Shaping a nanobody against a bacterial dehydratase

A lone phenylalanine, set in a β-strand, is the most distinctive residue of the site considered here. It belongs to the target, a 3-hydroxyacyl-ACP dehydratase from Chitinophagaceae, and the binder is a nanobody (VHH).

Target sequence: MLIENLYTLDSYTHEGNKIIAIITINAIHKIFAGHFPGQPVLPGVCQLQIVKEMLERGVGKPLLLSEAGVCKFLRMIDPEKTNLLTVTIDYNASAADIGCNAVISSGEVVYLKMNGNFKVLSLS

Starting nanobody: EVQLVESGGGLVQPGGSLRLSCAASGRIPEILMMGWYRQAPGKGRELVAGINPDGSSPGYADSVKGRFTISRDNAKNTLYLQMNSLRPEDTAVYYCAFFILEYEDGEQKVKTYWGQGTLVTVSS

All structures and changes in binding described here are computed, and none has been checked by experiment. Residues are numbered sequentially along each chain, not by an antibody scheme. Each step makes one or more swaps in the running best, which at first is the starting nanobody. Swaps always name binder residues, and CDR1, CDR2 and CDR3 are the binder's variable loops.

1. The starting nanobody has no reliable placement on the target, so its contacts are unknown. What does E30L+F99I+L101P do, with one swap in CDR1 and two in CDR3? Prediction: Predicted affinity falls. The variant cannot be placed reliably either, so no contact explains the loss, and the swaps are dropped.

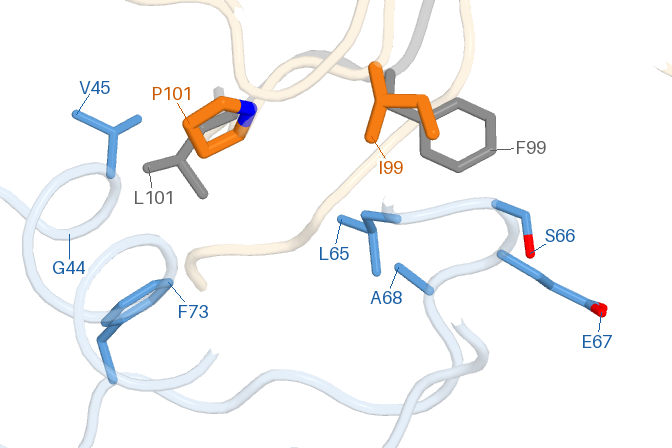
Binder swaps F99I and L101P, with old side chains in gray, new ones in orange and target residues, including V45, L65 and F73, in blue. Here and below, any dashes link polar atoms that lie close in one sampled model; the text counts only contacts that most of the models share.

2. What follows from E30P+P58T+G59P, which puts a proline in CDR1 and moves another one place along CDR2? Prediction: The predicted effect is negative, and the binding mode stays uncertain. Proline restricts the backbone and might distort either loop, but the three swaps cannot be judged separately.

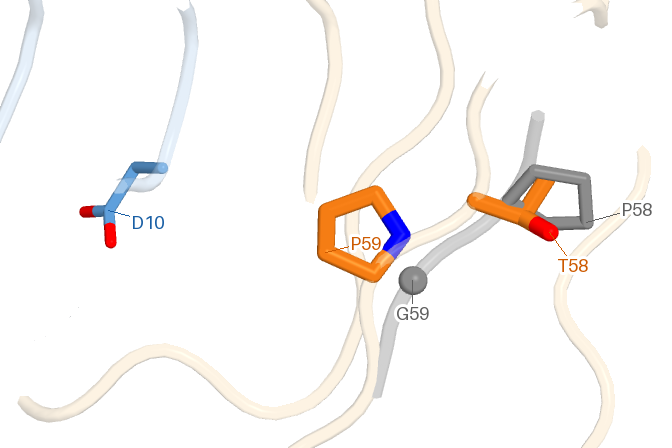
Binder swaps G59P and P58T with target D10, the old binder laid onto the new pose.

3. Binder S57 is a small polar residue in CDR2 with no established partner. How does the aromatic swap S57F fare? Prediction: Predicted affinity decreases. No trustworthy pose emerges to show why, and the serine stays.

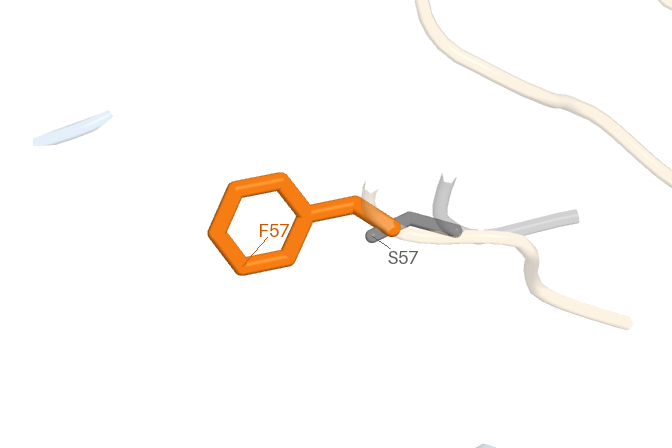
Binder swap S57F, with no target residue close enough to be drawn.

4. G59A adds a methyl group to a CDR2 glycine whose contacts are also unknown. What is the effect? Prediction: Predicted affinity falls, and the pose remains unsettled. The binder may benefit from glycine's flexibility or small size here, though that is only a guess from general chemistry.

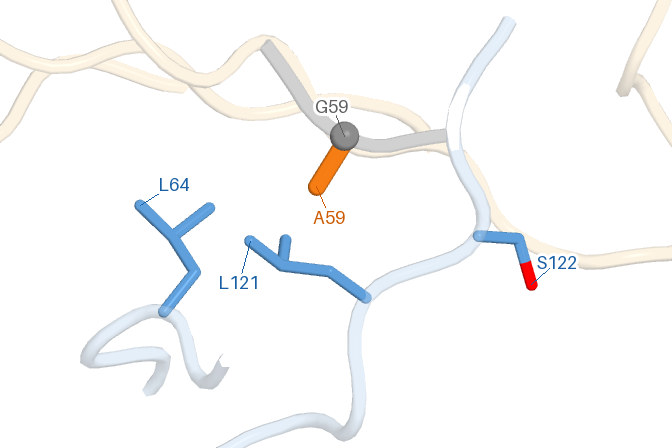
Binder swap G59A with target L64, L121 and S122.

5. E30I+N52I+Q108M replaces a polar or charged residue in each CDR with a hydrophobic one. How does it compare with the start? Prediction: The predicted effect is negative. With neither design dependably docked, the loss cannot be traced to any one position.

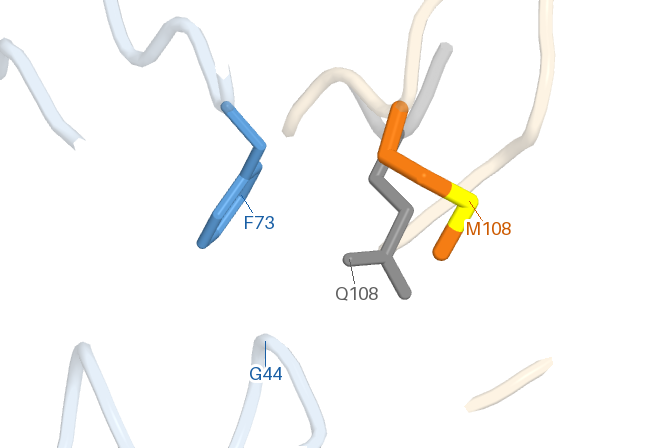
Binder swap Q108M with target G44 and F73.

6. What happens with M33H, which exchanges a flexible, nonpolar CDR1 side chain for a polar ring? Prediction: A decrease in predicted affinity follows. The modelled complex is again too uncertain to supply a reason.

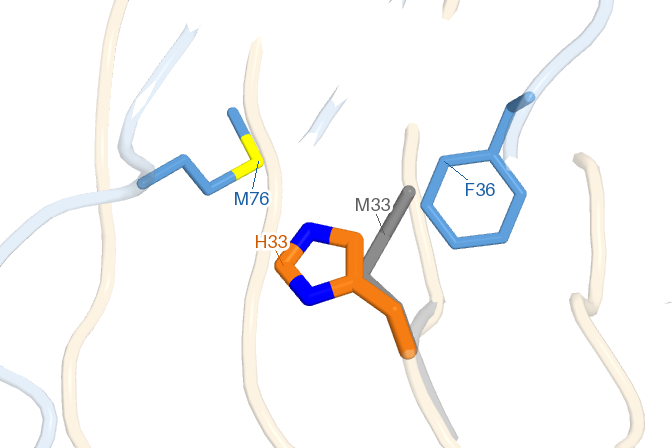
Binder swap M33H with target F36 and M76, the old binder laid onto the new pose.

7. L32F+F99Y+L101R enlarges a CDR1 side chain and adds a hydroxyl and a positive charge to CDR3. Where does that leave the design? Prediction: Predicted affinity falls. There are no reliable contacts by which to apportion the loss, and the starting nanobody remains the running best.

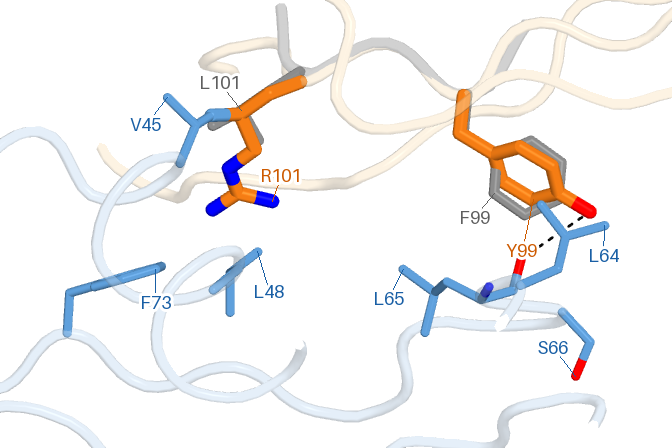
Binder swaps F99Y and L101R with target V45, L48, L65 and F73, the old binder laid onto the new pose.

8. Binder D54 is an acidic CDR2 residue with no known partner. What comes of D54L, which keeps a similar shape and removes the charge? Prediction: Predicted affinity rises sharply, and this becomes the running best. A credible pose appears, with binder L54 resting against target L2 and V45. These nonpolar side chains probably suit leucine much better than aspartate, whose charge is costly to take out of water.

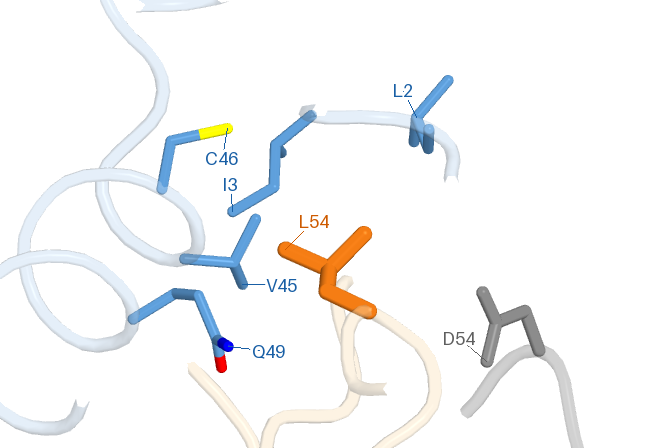
Binder swap D54L with target L2, V45 and Q49, the old binder laid onto the new pose.

9. In CDR3, binder K109 only grazes target C71. What does K109M change? Prediction: Predicted affinity is essentially unchanged, and the swap is not kept. Methionine makes the same glancing contact, which suggests that this side chain contributes little to the interface.

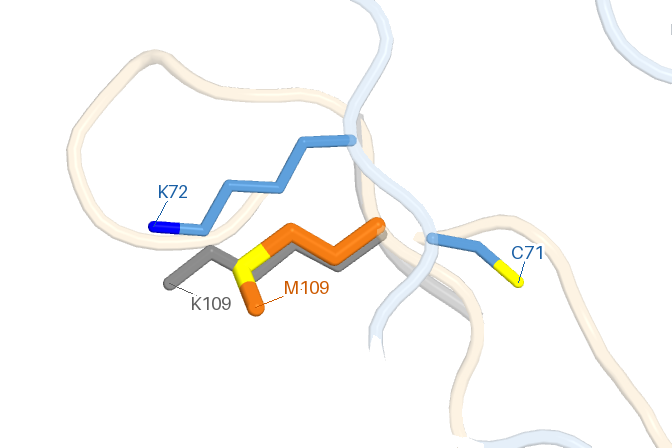
Binder swap K109M with target C71 and K72.

10. Binder L32, in CDR1, lies against V45 and L48 on a target helix. What does L32F do as a single swap? Prediction: The predicted effect is strongly positive, and L32F joins D54L in the running best. The ring keeps the old partners and also reaches target Q49 and L65. Elsewhere, binder N52 now meets target K52, and backbone hydrogen bonds link binder Q108 to target F73 (the site's phenylalanine) and binder V110 to target C71. The broad ring likely fills the space between helix and strand, seating the binder so that CDR3 can pair with the target backbone. The same swap was part of step 7, but with two others and without D54L.

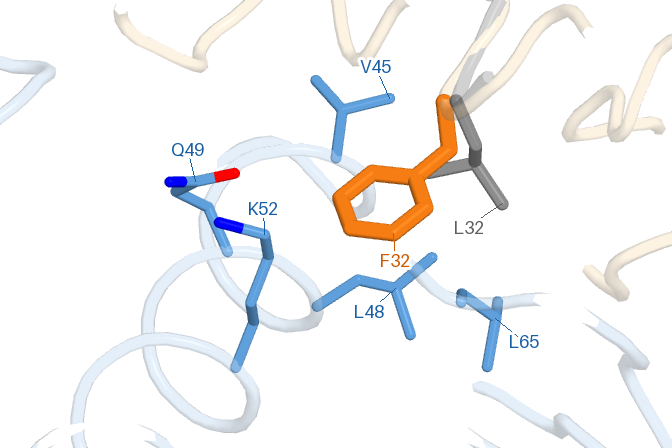
Binder swap L32F with target V45, L48, Q49 and L65.

11. Binder F32 now touches target V45, L48, Q49 and L65. How does F32I, a hydrophobic but β-branched replacement, compare? Prediction: Predicted affinity falls steeply. Isoleucine reaches only target L48, binder N52 leaves target K52, and the CDR3 backbone bonds to target C71 and F73 disappear. Since leucine also trails phenylalanine, this position seems to need size and shape as well as hydrophobicity.

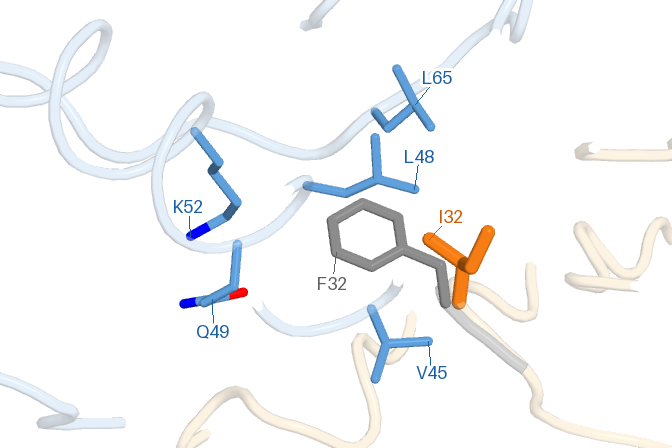
Binder swap F32I with target V45, L48, Q49 and L65.

12. Binder V110, in CDR3, sits against target C71 and shares a backbone hydrogen bond with it. What is the result of V110W? Prediction: The predicted effect is strongly negative. Tryptophan touches target L48, L65, A68 and C71, but the backbone bond to C71 is lost, as is the one from binder Q108 to target F73. The bulky indole probably pries CDR3 off the strand, and its wider side-chain contact does not make up for that.

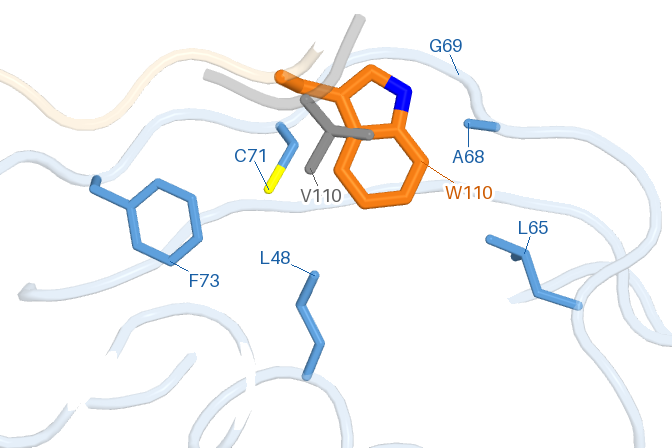
Binder swap V110W with target L48, L65, A68, C71 and F73.

13. In CDR2, binder N52 hydrogen-bonds to target Q49 and leans on target K52, while binder G55 just brushes that same Q49. In CDR3, binder T112 hardly reaches target A68. What does N52I+G55T+T112Q do? Prediction: Predicted affinity increases, and all three swaps enter the running best. Binder I52 lies against target K52 and L64, binder T55 meets target M1 and Q49, and binder Q112 hydrogen-bonds to the backbone of target A68. Binder L47 and V110 gain contact with target K119 and L48, respectively, while binder Y60 and K65 let go of target S122. Closer CDR2 packing and the new hydrogen bond may both help, but their shares cannot be separated.

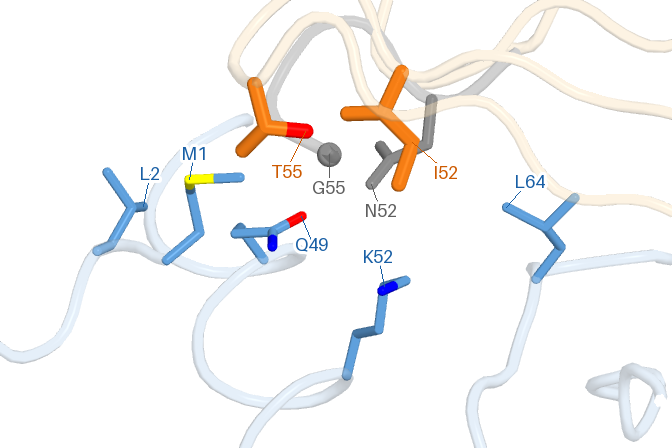
Binder swaps N52I and G55T with target M1, Q49, K52 and L64.

14. In this running best, binder F32 still contacts target V45, L48, Q49 and L65. What does F32I do in the new setting? Prediction: Predicted affinity decreases, though less severely than in step 11. Isoleucine again keeps only target L48, and binder Y37, F99 and E107 lose their packing against target S66, A68 and K72, respectively. Binder M33 gains target L64, and binder Y60 gains target S122 and S124. Without the ring, the binder appears to shift into a less favorable position.

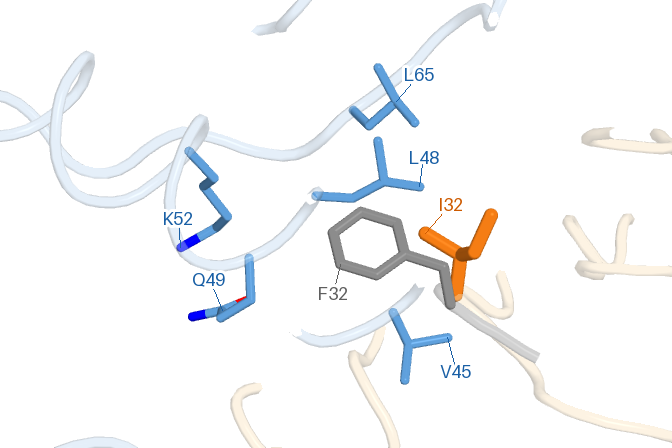
Binder swap F32I with target V45, L48, Q49, K52 and L65.

15. Binder G59 in CDR2 skims target L64 and L121. In CDR3, binder F99 lies along target L65, S66, E67 and A68, and binder Q112 bonds to that alanine's backbone. How does G59Y+F99I+Q112G fare? Prediction: There is a large decrease in predicted affinity. The tyrosine hydrogen-bonds to target K52 and presses on L64 and L121, but the isoleucine retains only target L65 and the new glycine has no lasting partner. Binder framework residues Y37 and L47 lose their packing on target S66, and L47 also leaves target K119, although binder M33, L101 and V110 pick up contacts. A looser hold on the target strand around S66 is a plausible cause, but no single swap can be blamed.

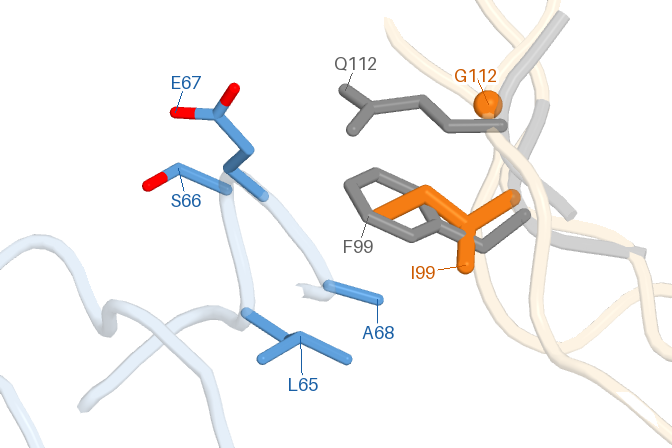
Binder swaps F99I and Q112G with target L65, S66, E67 and A68.

16. Binder F99 covers target L65 through A68, binder Q108 touches target F73 and bonds to its backbone, and binder K109 now rests on target K72. What is the effect of F99I+Q108W+K109W, all in CDR3? Prediction: Predicted affinity holds about level, so the running best stands. The isoleucine again touches only target L65, while the tryptophans preserve their predecessors' contacts, backbone bond included. Binder E107 gains a salt bridge to target K72, and binder T55 loses target Q49. Either F99I costs little or the other changes offset it, so it should not be assumed to explain step 15.

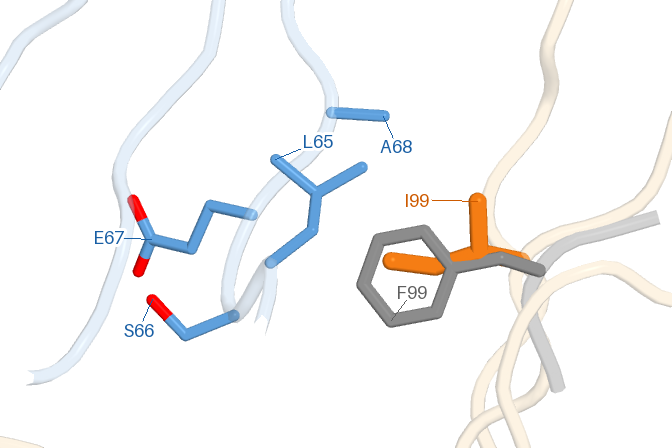
Binder swap F99I with target L65, S66, E67 and A68.

17. In CDR2, binder L54 nestles against target V45, C46 and Q49, binder T55 meets target M1 and Q49, and binder S57 is in faint contact with target M1. What follows from L54F+T55S+S57G? Prediction: The predicted effect is negative. The phenylalanine keeps target V45 and Q49 and trades C46 for I3, the serine at position 55 makes no consistent contact, and the glycine only grazes target L123. Losing the threonine's packing may matter, as may a poorer fit at position 54 or a floppier loop.

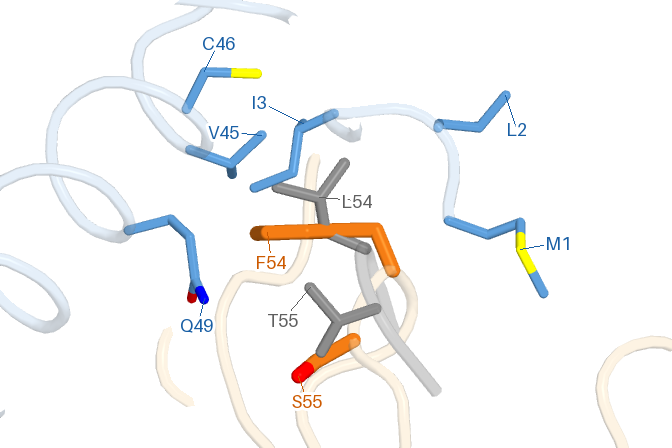
Binder swaps L54F and T55S with target M1, I3, V45, C46 and Q49.

18. Binder I52 in CDR2 lies against target K52 and L64. What happens when I52A trims it to a methyl group? Prediction: Predicted affinity falls, and isoleucine stays. Alanine has no steady partner, and new contacts from binder Y60 and K65 to the target's C-terminal tail do not compensate. Isoleucine probably supplies useful nonpolar bulk against the target leucine and the lysine's hydrocarbon stem. This comparison favors it over alanine but does not isolate its advantage over the original asparagine.

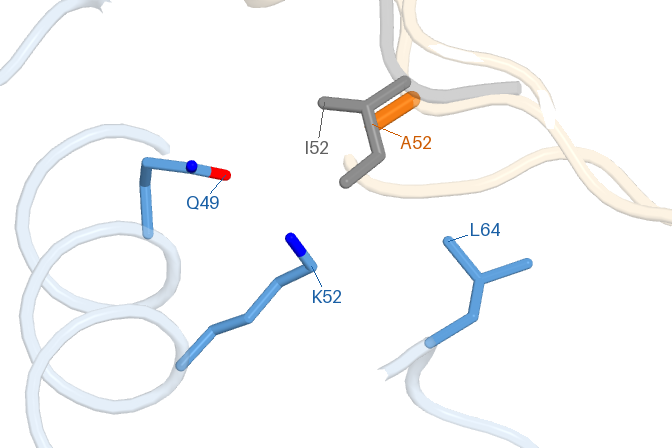
Binder swap I52A with target Q49, K52 and L64.

The best design overall is the one from step 13, carrying L32F+N52I+D54L+G55T+T112Q. Its predicted affinity is far higher than that of the start, and its interface is modelled with confidence.

Final nanobody: EVQLVESGGGLVQPGGSLRLSCAASGRIPEIFMMGWYRQAPGKGRELVAGIIPLTSSPGYADSVKGRFTISRDNAKNTLYLQMNSLRPEDTAVYYCAFFILEYEDGEQKVKQYWGQGTLVTVSS

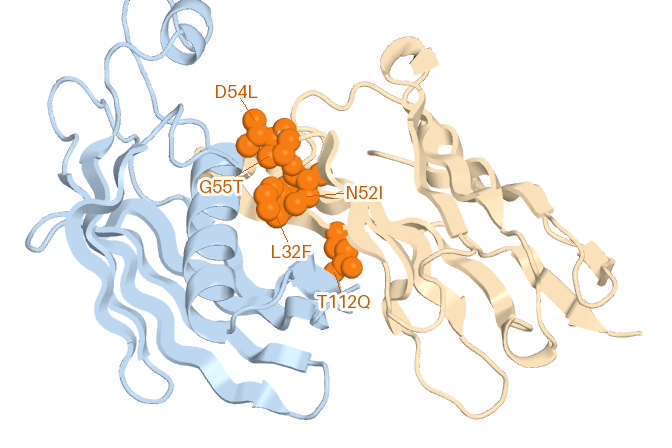
The whole final complex, with the target in pale blue, the binder in pale orange and the side chains that differ from the start as orange spheres.

The predictions favor a binder that covers the target helix around V45, L48 and Q49 with well-fitted nonpolar side chains. The clearest preferences are for phenylalanine at binder position 32, spanning from that helix to target L65, and leucine at position 54, against target V45. Isoleucine at binder position 52 extends the patch to target K52 and L64. Binder T55 and Q112 add contacts at the edges, though they are favored only as part of a group.

The predictions also favor a CDR3 whose backbone pairs with target C71 and F73 through binder positions 108 and 110. Position 110 suits a compact side chain such as valine, whereas 108 and 109 appear more tolerant. In the final model, binder Y37, L47 and F99 line the target strand around S66, and binder L101 touches target G44, V45 and F73, although the individual worth of these residues is not established.

The changes to avoid, on these predictions, are aspartate at binder position 54, smaller aliphatic side chains at 32, truncation at 52 and a bulky ring at 110. Added hydrophobicity is favored where it fits the target's surface and leaves the backbone pairing intact.